Biochemist: The target is a YdhG-like domain-containing protein from Paenibacillaceae: MAEHNFNQDVTEYIQKIEQEWQVEVCELIRKVIHQSVPDVKEQIKMTTPNYTKNGKVVCTFFAAKTWVTLTIFNAGNLEIPESLHNVSDYPDRMQLKIKKGQALDEYALAKFMELAAKSI

The starting binder is a nanobody, numbered sequentially: QVQLVESGGGSVQAGGSLRLSCAASGYDFSYSTMGWFRQAPGKEREGVAALRILLGKTYYADSVKGRFTVSLDNAKNTVYLQMNSLKPEDTALYYCAAIRQFVFGVLEASSYEYWGQGTQVTVSA

Structure prediction before any mutation:
Amino acid sequence: MAEHNFNQDVTEYIQKIEQEWQVEVCELIRKVIHQSVPDVKEQIKMTTPNYTKNGKVVCTFFAAKTWVTLTIFNAGNLEIPESLHNVSDYPDRMQLKIKKGQALDEYALAKFMELAAKSI
Amino acid sequence: QVQLVESGGGSVQAGGSLRLSCAASGYDFSYSTMGWFRQAPGKEREGVAALRILLGKTYYADSVKGRFTVSLDNAKNTVYLQMNSLKPEDTALYYCAAIRQFVFGVLEASSYEYWGQGTQVTVSA
Repeated sequence: MAEHNFNQDVTEYIQKIEQEWQVEVCELIRKVIHQSVPDVKEQIKMTTPNYTKNGKVVCTFFAAKTWVTLTIFNAGNLEIPESLHNVSDYPDRMQLKIKKGQALDEYALAKFMELAAKSI
Repeated sequence: QVQLVESGGGSVQAGGSLRLSCAASGYDFSYSTMGWFRQAPGKEREGVAALRILLGKTYYADSVKGRFTVSLDNAKNTVYLQMNSLKPEDTALYYCAAIRQFVFGVLEASSYEYWGQGTQVTVSA
């Protein structure tokens, strides 16, 4: 029995990404999600990777033309670390746009995602 | 606070082997990129090998591919550099380095925030 909830459709989504740097970022994001939310369910919805816990959306990501977007929901009562560079105008979520060459604070992301998913 | 301590350096004849260790403490090891760098007298510090720990991905400079191997002992929070088929040009002070971020230039010294004190490797002809 597989210990990871890796969904083959998400694997194929990532494998089809043309730019290697985006593949690596998406692989990293996927690993952070599973480490941070061990009971998460992984699927494709609306053509992009989608993550749920207890029937509620935790996060989504997708590779855009020149960046990777990650959106984390259920963030309304959380302080967002400055190092994550939130670009969302909506108070109930946090959104990252990761560009080529831009560092990503893995630790801060993992801890923020743990907190966002904790109350679900 | 992050601390990195290298060990395992020494003197060997050409063709020999050494294993360097980098013991890390003071942070969550899972969310790190770790690098090995070296600096020979009169030369700039150069990237040798790196490991993105969460991904389990390794990277090597062309000059050491096939001879050097990075590995990880999670239980000890220790990264190793196994150096085989050593050559006199591998003589250098070897450093481990770390950053708690995903960075793109894994073999670029400027990408790393934390550094060990270094361990000397000397390879005789």

Where does it sit?

Structural biologist: On the target's helical stretch from E24 to Q35, the G101 to D105 loop, and helical E106 and Y107. All structures and binding effects here are computed, not measured.

Biochemist: The first candidate swaps D to K at position 28, R to N at 100, F to R at 102 and F to Y at 104. Binder D28 pairs with target K111, R100 grazes D105, F102 rests against V25 and L28, and F104 against W21. Does it become less sticky?

Structural biologist: Yes, far less, as predicted, with no reliable placement. Charge beside those greasy target residues may hurt, but no swap is isolated.

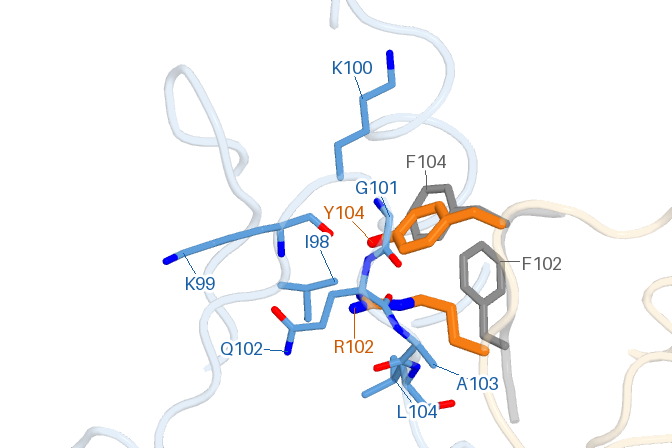
F to R at 102 and F to Y at 104, overlaid on the earlier pose near target I98 to L104 (old side chains gray, new orange, target blue). The close-ups each come from a single predicted structure, whose polar contacts are dashed; the description keeps to bonds found in a majority of the models.

Biochemist: How does F to N at position 102 alone change affinity? That ring also touches target E24 and E106.

Structural biologist: Probably lowers it greatly, and no clear pose emerges. Small, polar asparagine presumably cannot cover target V25 and L28.

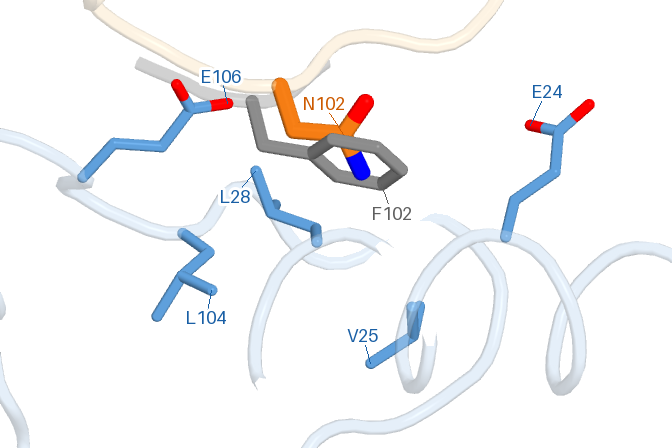
F to N at 102, with target V25, L28 and L104.

Biochemist: Next, Y to F at position 31, L to V at 54, L to P at 55 and F to L at 102. Binder Y31 touches target Y107, while L54, L55 and F102 line the helix around L28. Tighter or looser?

Structural biologist: Looser, in the prediction. The pose shifts and binder positions 31, 54 and 55 lose steady contact. Binder L102 keeps target L28 and a backbone bond to L104, but smaller side chains plausibly cover too little.

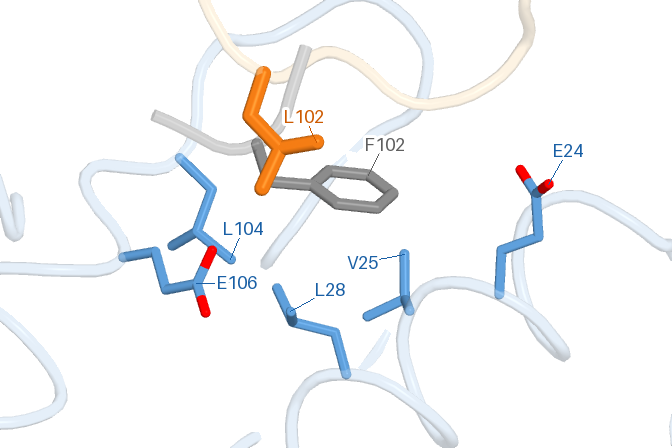
F to L at 102, with target V25, L28 and L104.

Biochemist: Take D to V at position 28, T to N at 33, R to K at 52 and F to Y at 102. Binder D28 meets target Y107 and K111, T33 has no steady partner, and R52 and F102 meet E24. Less sticky?

Structural biologist: No, predicted about equally sticky, so the parent sequence stays. Binder K52 keeps the salt bridge, Y102 hydrogen-bonds to target E24 and N33 to E106, while V28 disengages. Gains and losses may cancel.

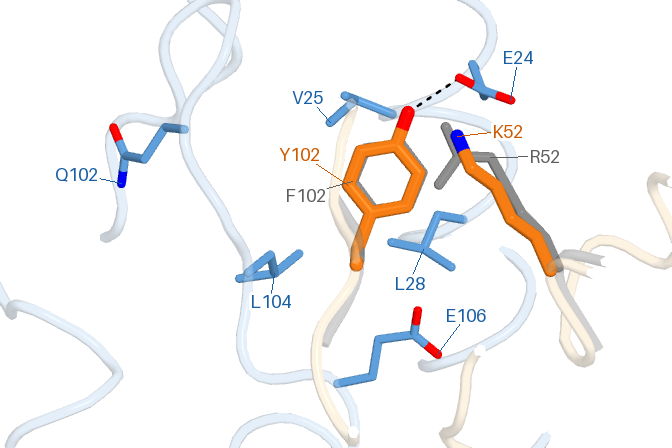
F to Y at 102 and R to K at 52, with target E24 and L28.

Biochemist: What do Q to L at position 101, against target D105, and F to Y at 102, against V25 and L28, do to affinity?

Structural biologist: Probably raise it, making this the parent sequence. Binder L101 still touches target D105. Y102 keeps a ring on the hydrophobic patch, now including L104, and hydrogen-bonds to E24. That suits a greasy patch with an acidic rim, though either swap could be responsible.

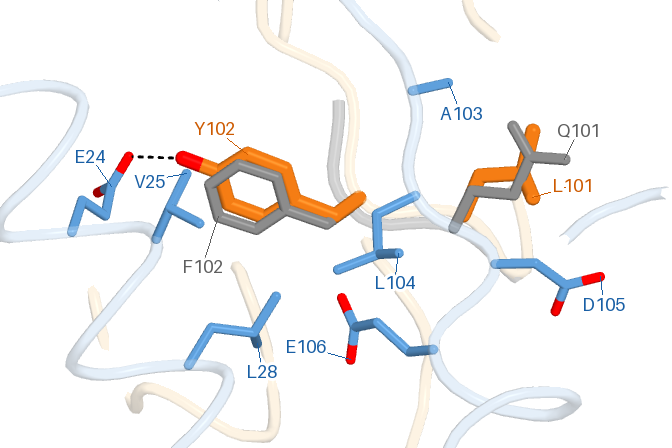
F to Y at 102 and Q to L at 101, with target E24, L104 and D105.

Biochemist: Now Y to I at position 31, S to A at 32, G to D at 56 and K to R at 57. Binder Y31 touches target E106, Y107 and A110, K57 pairs with E24, and the others lack steady partners. Tighter or looser?

Structural biologist: Predicted tighter, and all four carry forward. Binder I31 and D56 make no steady contact, but A32 meets target E106 and R57 bridges E24 and E27. Arginine's broad charged tip may suit neighboring acids.

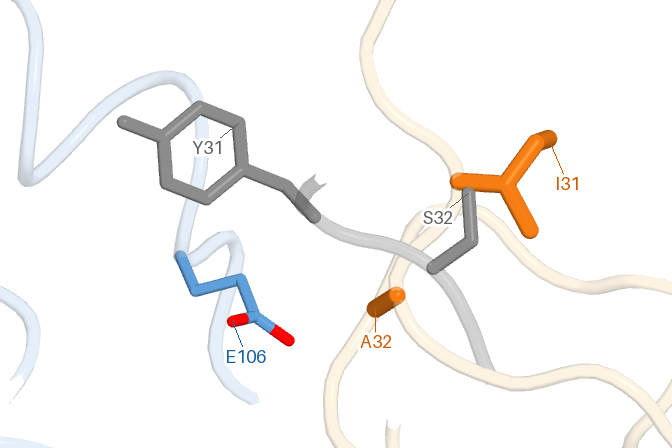
Y to I at 31 and S to A at 32 near target E106, with the old binder overlaid on the new pose.

Biochemist: With A to R at position 32, beside target E106, and Y to M at 102, bonded to E24, is it less sticky?

Structural biologist: Yes, far less by prediction, without a dependable pose. Methionine lacks the ring and hydroxyl, and arginine may be too bulky.

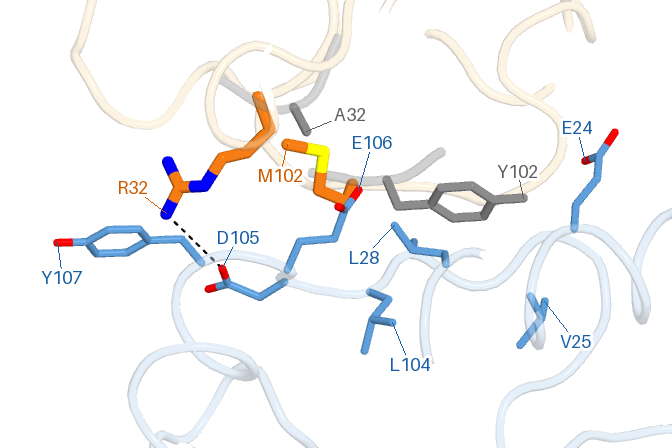
Y to M at 102 and A to R at 32, with target E24, L28 and E106.

Biochemist: How do V to R at position 103 and F to P at 104 affect affinity? Binder V103 grazes target A103, and F104 spans W21, V25 and K100 to Q102.

Structural biologist: They probably raise it, so both join the parent sequence. Binder R103 leans on target A103, while P104 touches only G101. Proline might stiffen the binder's loop, but the contacts alone don't explain the gain.

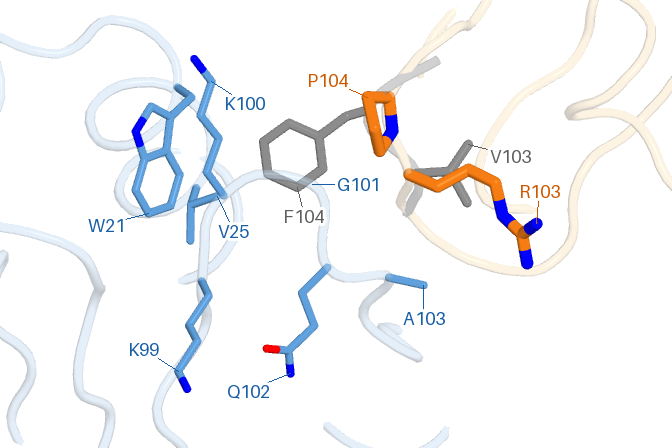
F to P at 104 and V to R at 103, with target W21, G101 and A103.

Biochemist: Consider D to N at position 28, which has a backbone bond with target Y107, and R to Y at 57, which bridges E24 and E27. Tighter or looser?

Structural biologist: Much looser, as modelled. Binder N28 disengages and Y57 merely touches target E24. Losing the charge pairing is a likely contributor.

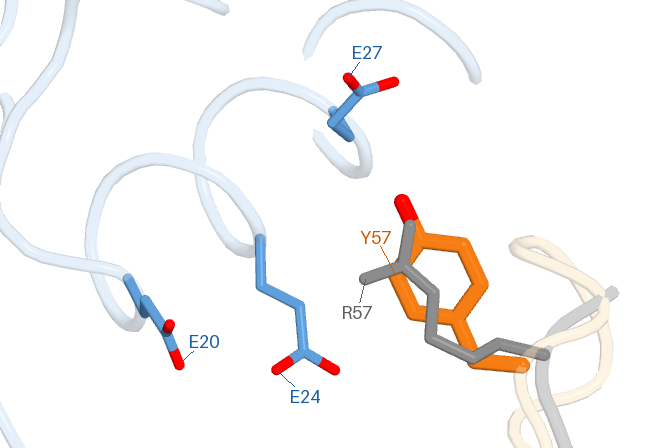
R to Y at 57, with target E20, E24 and E27.

Biochemist: Then D to P at position 28, R to S at 57, R to V at 100 and Y to W at 102. The old residues bond to target Y107, E24 and E27, D105, and E24, respectively. Less sticky?

Structural biologist: Yes, predicted far less, with no credible docking. Salt bridges are given up and tryptophan may be oversized, but the causes are entangled.

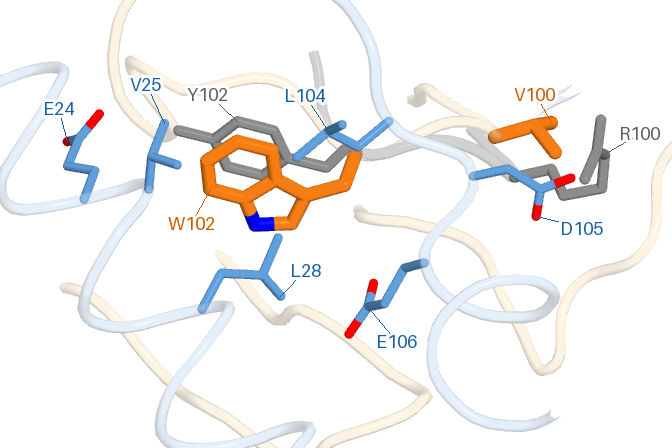
Y to W at 102 and R to V at 100, with target E24, L28 and D105.

Biochemist: What happens to affinity with L to V at position 54, L to W at 101, Y to V at 102 and R to Y at 103? Binder L54 touches target L28, K31 and V32, and the rest line the A103 to D105 stretch.

Structural biologist: It probably falls sharply, and the placement is uncertain. The valines may underfill the hydrophobic surface while the new rings crowd the target's loop.

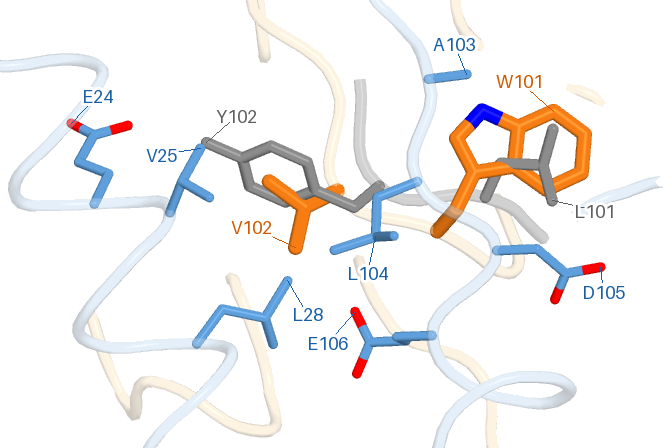
Y to V at 102 and L to W at 101, with target L28, L104 and D105.

Biochemist: Tighter or looser after just R to V at position 52, which salt-bridges target E24?

Structural biologist: Predicted far looser, with no settled pose. Lysine kept that bridge in a candidate that held level, so a long, positive side chain seems important.

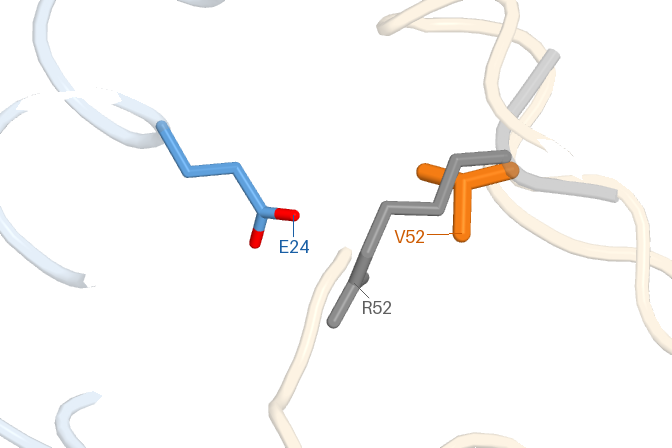
R to V at 52, overlaid on the earlier pose near target E24.

Biochemist: Is it less sticky with D to Q at position 28, by target Y107, and L to F at 54, on L28, K31 and V32?

Structural biologist: Yes, far less in the prediction. Binder Q28 disengages, while F54 additionally reaches target Q35, E106 and Y107. Yet binder A32 loses target E106 and R57 its bridge to E24, so the ring may displace its neighbors.

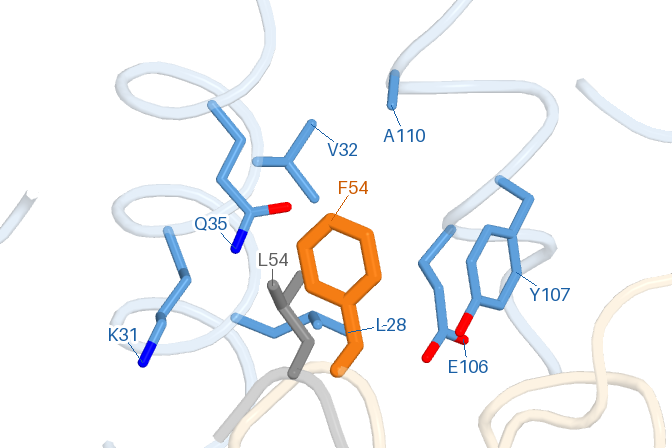
L to F at 54, with target L28, V32 and Y107.

Biochemist: How do S to V at position 30, touching target Y107, and R to D at 52, paired with E24, change affinity?

Structural biologist: Probably lower it steeply, leaving no trustworthy pose. Aspartate would repel target E24, which could mask whatever valine does.

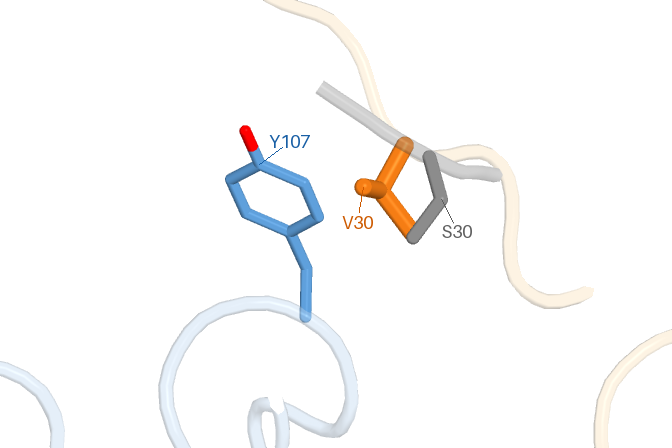
S to V at 30, overlaid on the earlier pose near target Y107.

Biochemist: And S to Y at position 30 alone, again beside target Y107: tighter or looser?

Structural biologist: Predicted tighter, and it becomes the parent sequence. Binder Y30 lies against target E106 and Y107 and hydrogen-bonds to E106. Its reach apparently outweighs binder D28 and F29 letting go of Y107.

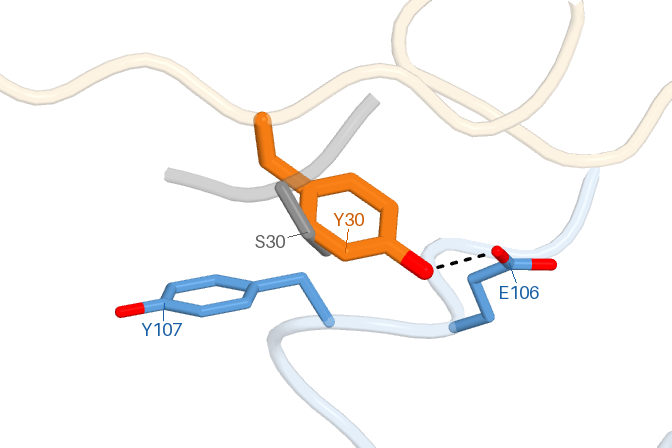
S to Y at 30, with target E106 and Y107.

Biochemist: Take M to V at position 34, which has no steady partner, and R to I at 52, paired with target E24. Less sticky?

Structural biologist: Yes, computed to be far less, with no convincing placement. Isoleucine cannot form the salt bridge, echoing valine at 52, though the other swap may contribute.

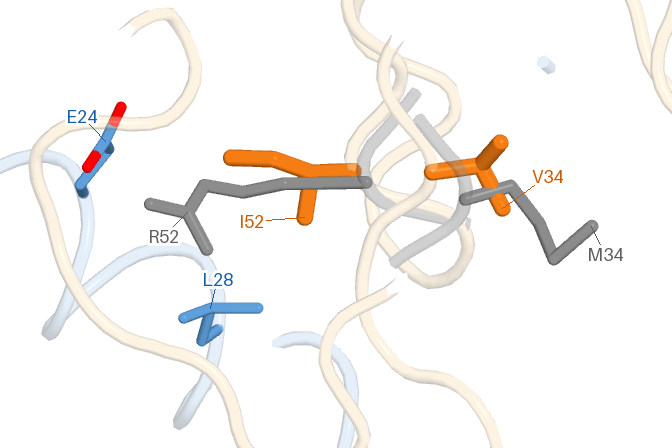
R to I at 52 and M to V at 34, with target E24 and L28.

Biochemist: What about affinity after A to R at position 32, Y to N at 59, R to K at 100 and Y to V at 102? Binder A32 touches target E106, R100 pairs with D105, and both tyrosines hydrogen-bond to E24.

Structural biologist: Probably much lower, and the pose is unresolved. Removing those tyrosines plausibly strips target E24 of partners.

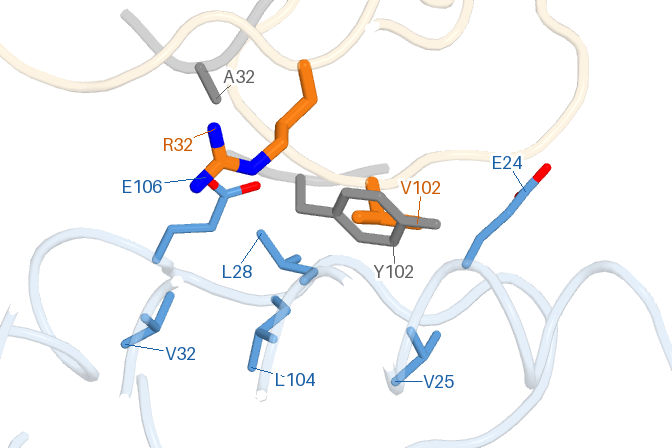
Y to V at 102 and A to R at 32, with target E24, L28 and E106.

Biochemist: Tighter or looser with L to F at position 55 and Y to L at 102? Both old residues touch target E24 and L28.

Structural biologist: Predicted far looser, without a reliable pose. Leucine lacks the ring and hydroxyl, and phenylalanine may crowd the helix.

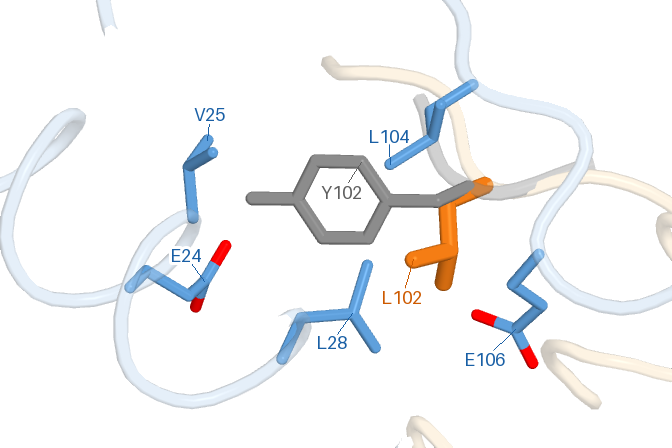
Y to L at 102, overlaid on the earlier pose near target E24, V25 and L28.

Biochemist: Which design is best overall?

Structural biologist: The candidate that added Y30, with a confidently modelled interface and far better predicted binding than the start: QVQLVESGGGSVQAGGSLRLSCAASGYDFYIATMGWFRQAPGKEREGVAALRILLDRTYYADSVKGRFTVSLDNAKNTVYLQMNSLKPEDTALYYCAAIRLYRPGVLEASSYEYWGQGTQVTVSA

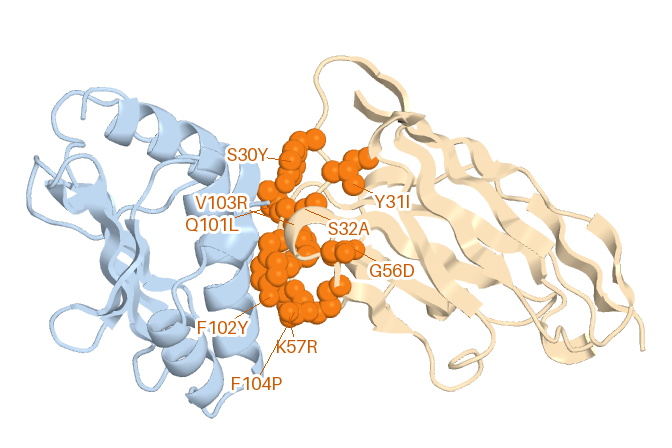
The final complex, target pale blue and binder pale orange, with changed side chains as orange spheres.

Biochemist: So what does this target want?

Structural biologist: The predictions favor positive charges and hydrogen-bond donors facing its acids: binder R52, R57, Y59 and Y102 around target E24, R57 also reaching E27, and R100 at D105. They favor phenylalanine or tyrosine at binder 102 over target V25 and L28, leucines at 54 and 55 along the helix, and tyrosine at 30 against E106 and Y107. Binder A32, L101, R103 and P104 complete the interface, though each arrived in company.

The clearest things to avoid are losing the positive charge at binder 52 and putting a small polar residue at 102. Other replacements at 102, including tryptophan, arginine at 32, and phenylalanine at 54 or 55 also look unfavorable, but only appear in combined swaps.